# Fitting a nanobody to the helices of Peptidase M20

How does a binder cover a surface that is both greasy and charged? This largely helical site on Peptidase M20 from Flavobacteriales mixes hydrophobic side chains, which favor burial, with acids and bases, which are costly to pull out of water unless they find a partner.

The target, possibly one domain of the full protein: MEIPDKLKFEYLLSLDNHIETKGIDNRKETMKKIFEITKKIADLGFGEKDIHGITTDEEVYIKYEKWRKANNV

The starting nanobody: QVQLQESGGGLVQAGGSLRLSCAASGSTFVIYEMGWYRQAPGKEREFVAAILIRGKPNYADSVKGRFTISRDNAKNTVYLQMNSLKPEDTAVYYCAVDLTILQPLDYWGQGTQVTVSS

Predicted complex (target, then binder):
């Protein structure tokens, strides 16, 4: 059982948005969005190790970059 | 409980270089995000650079090309190599880390002064 691909992509997008955000208050808002997504993943029964694994999975990143282009995000 | 120790600040002439270090202690896990922020007198604290555990580093536009962030996960230490320093880079530089992504938990260092003289 794996985290759904859509949630993996939403998580990766939220990370990209956060790291690109420069203002301290705005970074609090982008961190809140990350937390909202990680909470959804945790509600499905996954833990922090599973979430950290999203960023270390090369196949997920390849799919994510295609998904980004397809959705213009 | 995570404690952050910044070092490497000081006085340097414009065009010079400094390397900042921030060691995190008290964590049993590799820290999720490590970053540098700065606050000049009379200004709000601003983002300088950040690096995720496996992510691409990111920089404020004002420092891109001059500053390089890196991390040593074995030492739980983040570095900021600052080259081509300008008087506008004068500020107190703060290390900040995020330990977990399931709830907001961030830690800040006490800061290290960087002064760039013209």

Every structure and change in binding here is a prediction, not a measurement. Numbering is sequential along each chain, with no antibody scheme, and residues belong to the nanobody unless marked as the target's. CDR1, CDR2 and CDR3 are its binding loops. Each round applies script-chosen substitutions to the working design, the best so far.

## 1. What does P104Y do in CDR3?

Predicted affinity stays about level. The proline rests against target F35, and the larger tyrosine reaches target M31 as well. Elsewhere, R54 gains a salt bridge to target E58, while I101 and L102 stop packing against target T38. Gains and losses may cancel, and the starting sequence remains the working design.

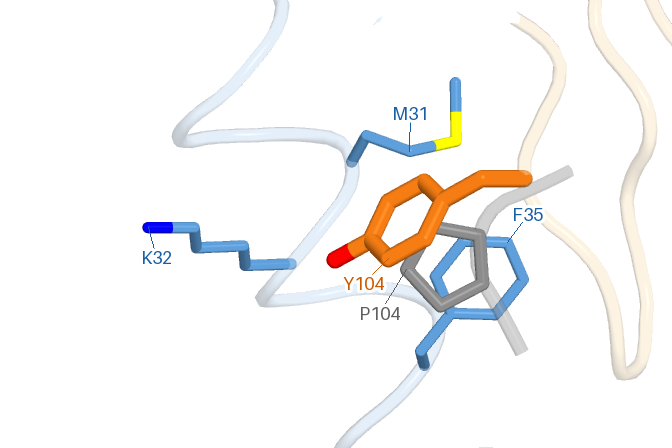
P104Y beside target M31, K32 and F35, with the old side chain gray, the new one orange and target residues blue. Only one of the repeated predictions is pictured each time, with dashes for its possible hydrogen bonds; the text goes by what most predictions agree on, which may be fewer bonds.

## 2. How do T100S and L105Q fare in CDR3?

The pair ties in silico and is set aside. T100 hydrogen-bonds to target E48, and serine keeps a hydroxyl that might do the same, while L105 has no steady contact to lose. The variant cannot be placed reliably, so this is only an inference.

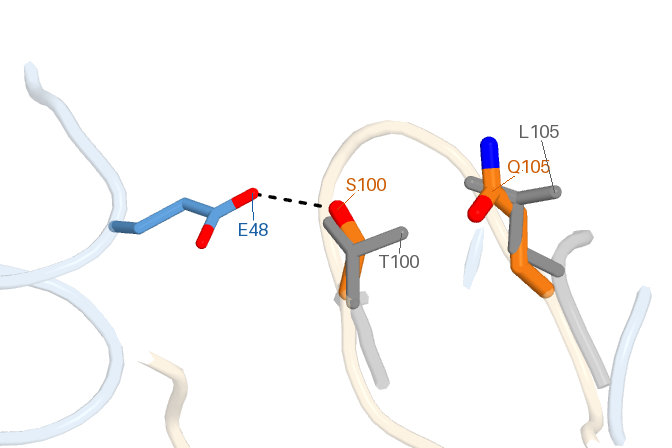
T100S and L105Q, shown with target E48.

## 3. What comes of combining K56R with P104A?

Predicted binding hardly moves, and neither is kept. K56 in CDR2 only brushes target I19, and arginine preserves its charge. Alanine removes the proline ring that meets target F35 but remains small and nonpolar. Both may be mild changes, though their new contacts are uncertain.

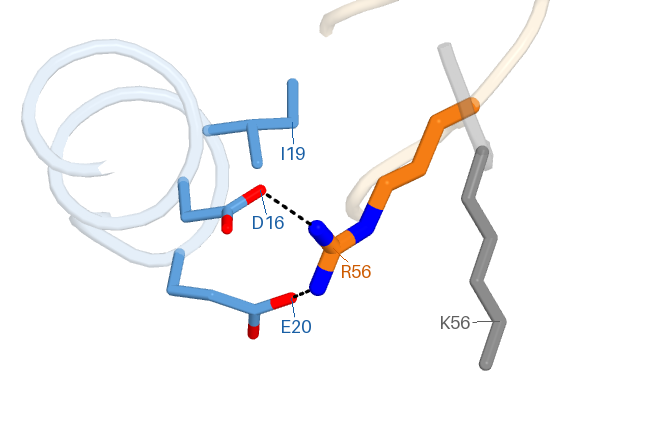
K56R near target D16, I19 and E20.

## 4. What happens with E33R and P104L?

Predicted affinity decreases, so both are dropped. E33 in CDR1 hydrogen-bonds to target H18 and forms a salt bridge with target R27. Arginine would set one positive charge against another. That is a plausible cause, but there is no dependable pose, and the leucine in CDR3 could contribute.

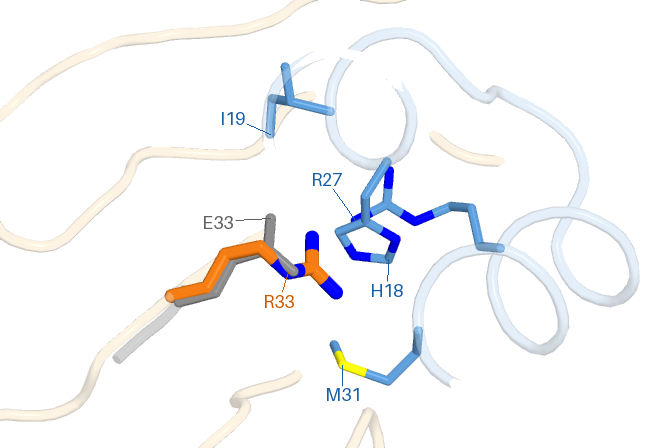
E33R laid onto the earlier design's pose, among target H18, I19, R27 and M31.

## 5. How does CDR2 respond to A50I?

This substitution is predicted to diminish binding, and alanine stays. A50 grazes target R27, which also meets E33 and the framework residue F47. A branched isoleucine may crowd that junction, although the modelled complex is too uncertain to show a clash.

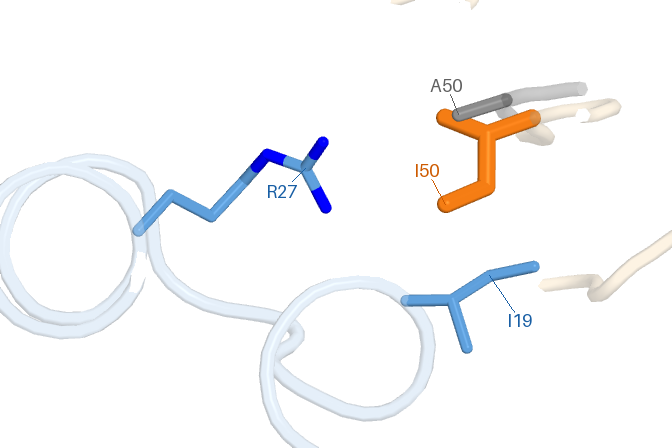
A50I next to target I19 and R27.

## 6. Where do N58F and L102I lead?

The variant underperforms in silico and is discarded. N58 in CDR2 lies against target I19 and hydrogen-bonds to its backbone, a bond that a phenylalanine side chain cannot make. Isoleucine also reshapes the CDR3 side chain that touches target T38 and E48. Without a trustworthy structure, either could be responsible.

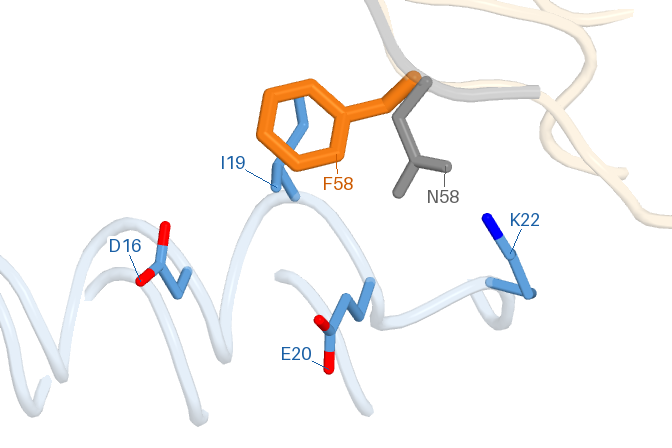
N58F overlaid on the earlier design's pose, with target D16, I19, E20 and K22.

## 7. What if Y32R accompanies L102I?

Predicted affinity is essentially unchanged, so the working design stands. Y32 in CDR1 hydrogen-bonds to target Y11 and leans on target L15 and H52. Arginine gives up that packing and bonds to target Y11 and T38, while I102 only skims target F35 and T38.

Elsewhere, T100 and I101 lose hydrogen bonds, but R54 gains polar contacts with target T55 and E58. It looks like an even trade.

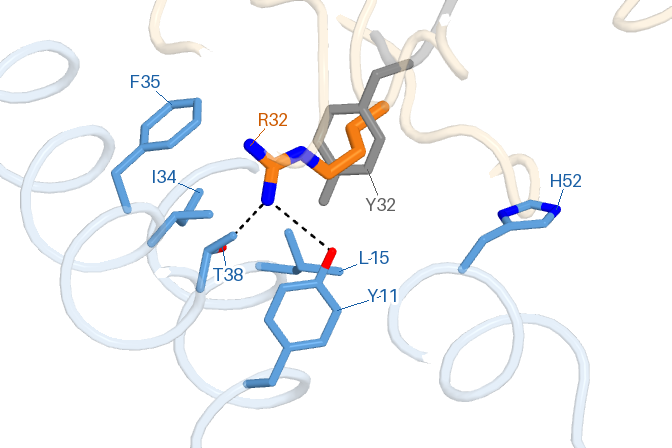
Y32R among target Y11, L15, T38 and H52.

## 8. What do E33Q and D98I do together?

They are predicted to diminish binding and are not carried forward. Glutamine cannot supply E33's salt bridge to target R27. Isoleucine might seem to suit target M31, which D98 in CDR3 touches, but it removes another negative charge. Lost electrostatic attraction is a reasonable guess, with the new geometry unresolved.

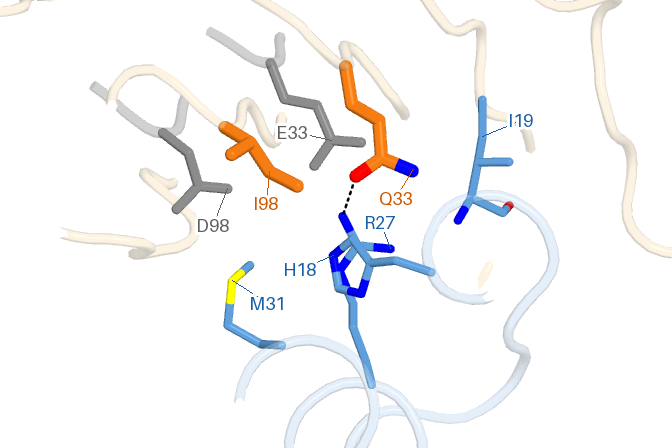
E33Q and D98I with target H18, I19, R27 and M31.

## 9. How does the pairing of E33N and N58I turn out?

Computed affinity decreases, and the pair is dropped. Asparagine is neutral and shorter than glutamate, so probably a poorer partner for target H18 and R27. Isoleucine lacks the amide that N58 offers the backbone of target I19. No clear pose emerges, and the effects cannot be separated.

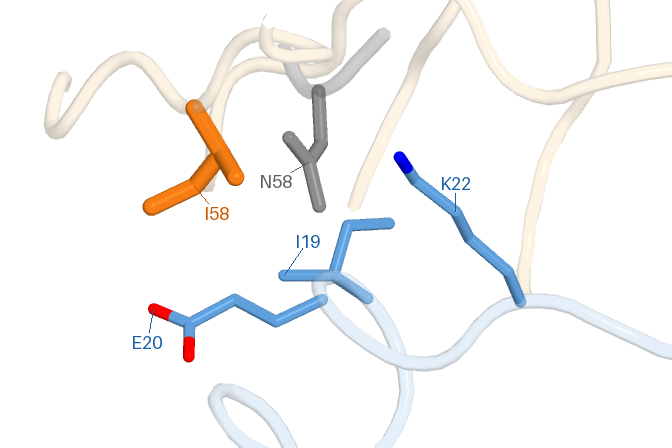
N58I beside target I19, E20 and K22.

## 10. What does Y59W do in CDR2?

It makes little predicted difference, and tyrosine stays. Y59 hydrogen-bonds to target K22 through its own backbone, which tryptophan could equally provide. That may explain the tolerance, though the variant's placement is uncertain.

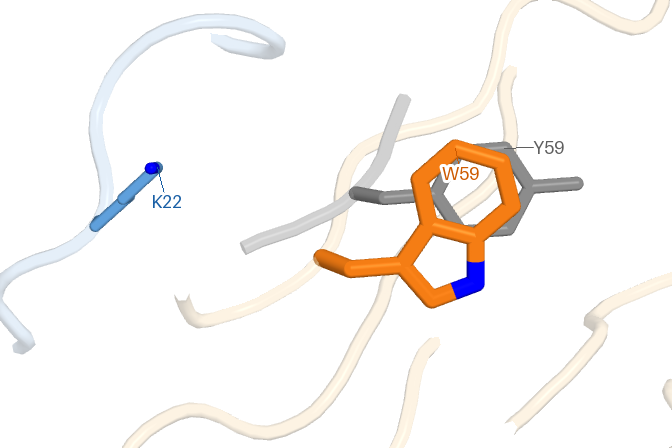
Y59W near target K22.

## 11. What does E33Q do alone?

It underperforms in silico, so glutamate is retained. Glutamine has nearly the same shape and can still hydrogen-bond, but carries no charge. Even without a reliable pose, this isolated change suggests that the salt bridge to target R27 matters. It also fits the predicted declines in variants carrying arginine or asparagine here.

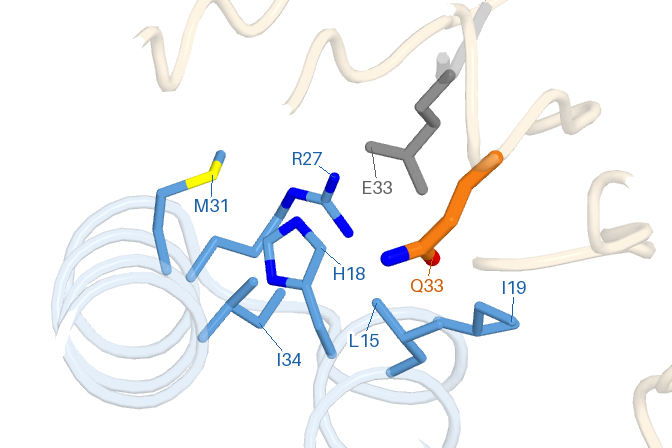
E33Q surrounded by target L15, H18, I19, R27, M31 and I34.

## 12. What follows from N58Y and L102Y?

Predicted affinity decreases, and neither tyrosine is kept. One replaces the compact amide bonded to the backbone of target I19, and the other puts a large ring where leucine meets target T38 and E48. Their contacts are unknown. Every N58 replacement has fared worse, but always alongside another substitution.

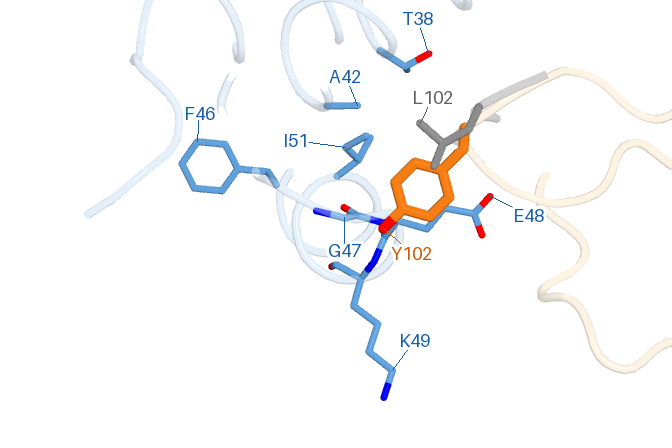
L102Y placed on the earlier design's pose, near target T38, A42, E48 and I51.

## 13. How does CDR3 take T100S with L102G?

The combination is expected to diminish binding and is set aside. Glycine removes the side chain that packs against target T38 and E48, and may loosen the loop. Since T100S was tolerated in round 2, L102G is the likelier cause, though it is not isolated and no firm structure supports this.

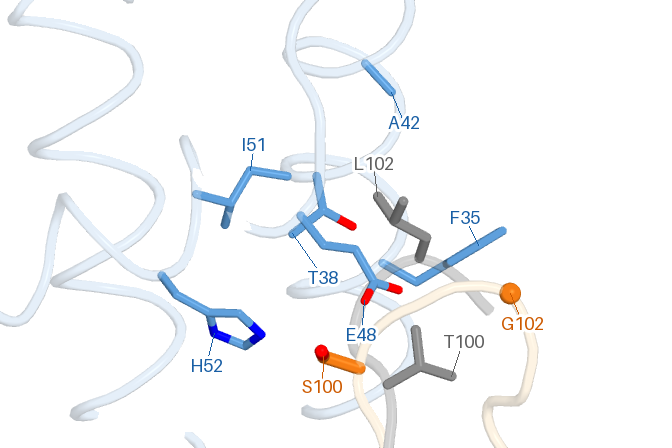
T100S and L102G superimposed on the earlier design's pose, with target F35, T38, E48 and I51.

## 14. What about L52Y with L102G?

This pair underperforms in silico, leaving the working design unchanged. L52 in CDR2 lightly touches target L15, and tyrosine may be too bulky there. The new arrangement is unclear, however, and losing L102's packing could account for the result by itself.

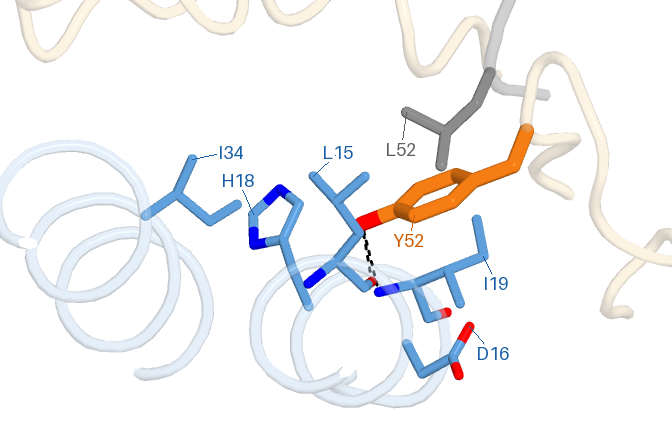
L52Y among target L15, D16, H18, I19 and I34.

## 15. What comes of V30N and I101F?

Predicted affinity increases, and both enter the working design. V30 in CDR1 has no stable contact, whereas asparagine hydrogen-bonds to target E48 through both backbone and side chain and rests on target H52. In CDR3, F101 keeps the backbone bond to target T38 and the contact with target I51, while its other packing shifts from target T38 and H52 to target G47 and E48.

Nearby, Y32 leaves target H52 and gains a hydrogen bond to target E48, as T100 loses its own. Either substitution, or both, could supply the benefit.

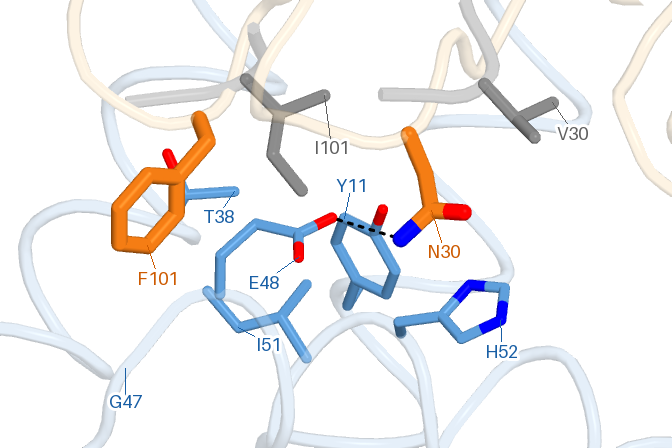
I101F and V30N with target T38, G47, E48, I51 and H52.

## 16. How does CDR1 respond to Y32P?

Proline is predicted to boost binding greatly, and it joins the working design. The tyrosine hydrogen-bonds to target E48 and packs against target T55, while proline merely grazes target Y11 and L15. N30 loses its new contacts too, but F29 settles against target K49 and H52, and E33 packs against target H18.

Proline's own contacts do not explain so large a gain. Its ring restricts the backbone and may favor a loop shape that presents F29. Arginine, tried in round 7 without a gain, offers no such restraint.

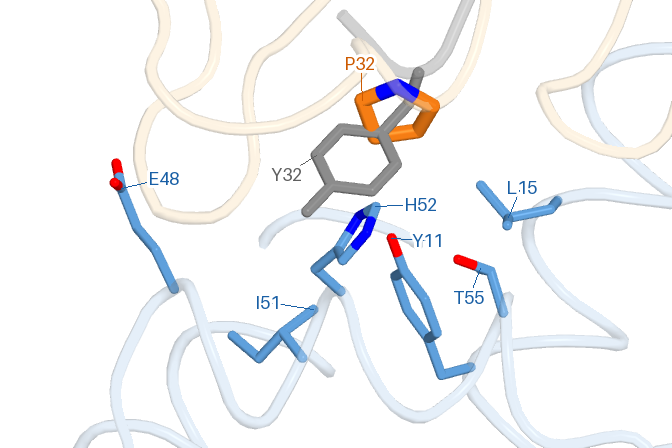
Y32P near target Y11, L15, E48, H52 and T55.

## 17. What does K56Y do in CDR2?

Predicted affinity decreases sharply, and lysine stays. Though peripheral at the start, K56 now forms salt bridges with target D16 and E20 and lies along target I19 and E20, despite the like charge of target R68 nearby. Tyrosine retains only a faint touch on target I19. Losing the positive charge is the likely cause, consistent with the tolerance of arginine in round 3.

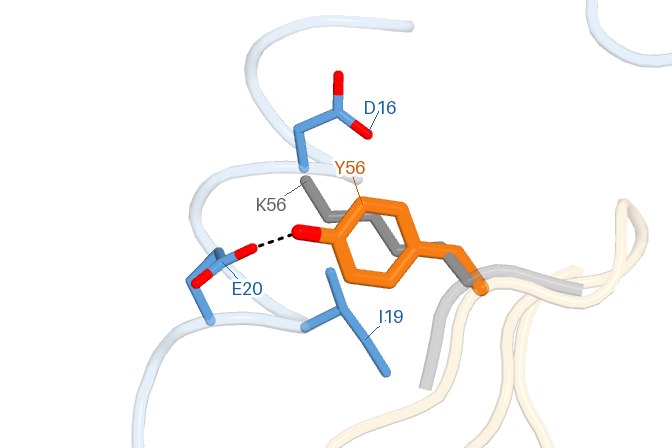
K56Y beside target D16, I19 and E20.

## What does this target want from a binder?

The best design carries V30N, Y32P and I101F, and it far outperforms the starting nanobody in silico.

Its sequence: QVQLQESGGGLVQAGGSLRLSCAASGSTFNIPEMGWYRQAPGKEREFVAAILIRGKPNYADSVKGRFTISRDNAKNTVYLQMNSLKPEDTAVYYCAVDLTFLQPLDYWGQGTQVTVSS

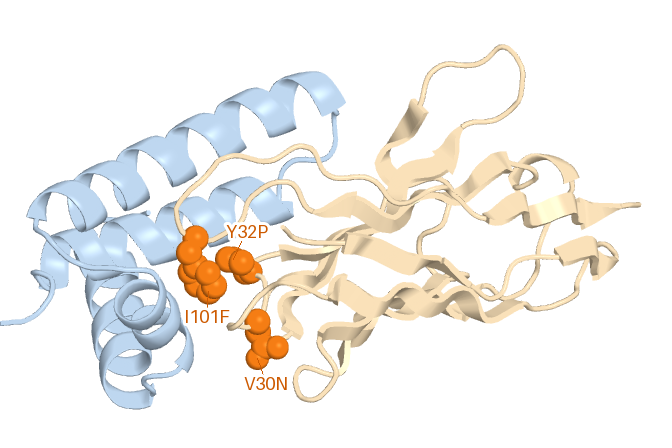
The final complex, with the target pale blue, the binder pale orange and side chains that differ from the start as orange spheres.

In this confidently modelled interface, the predictions favor matched charges. The acids E33 and D98 pair with target R27, and K56 pairs with target D16 and E20. Single substitutions make the clearest case for an acid at 33 and a base at 56. R54 and D61 add salt bridges to target E58 and K22, respectively, while the small amide of N58 bonds to the backbone of target I19.

Around these pairs, the models favor nonpolar packing. F101 and L102 cover target E48 and I51, P104 meets target F35, and framework Y37 lies against target I24. In CDR1, proline is preferred at 32, with aromatic F29 against target K49 and H52. N30 is retained but shows no final contact.

The predictions argue against neutralizing or reversing the charge at 33, putting tyrosine at 56, or adding bulk at 50. More tentatively, because the evidence comes from paired substitutions, they also disfavor hydrophobic or aromatic replacements at 58 and glycine at 102.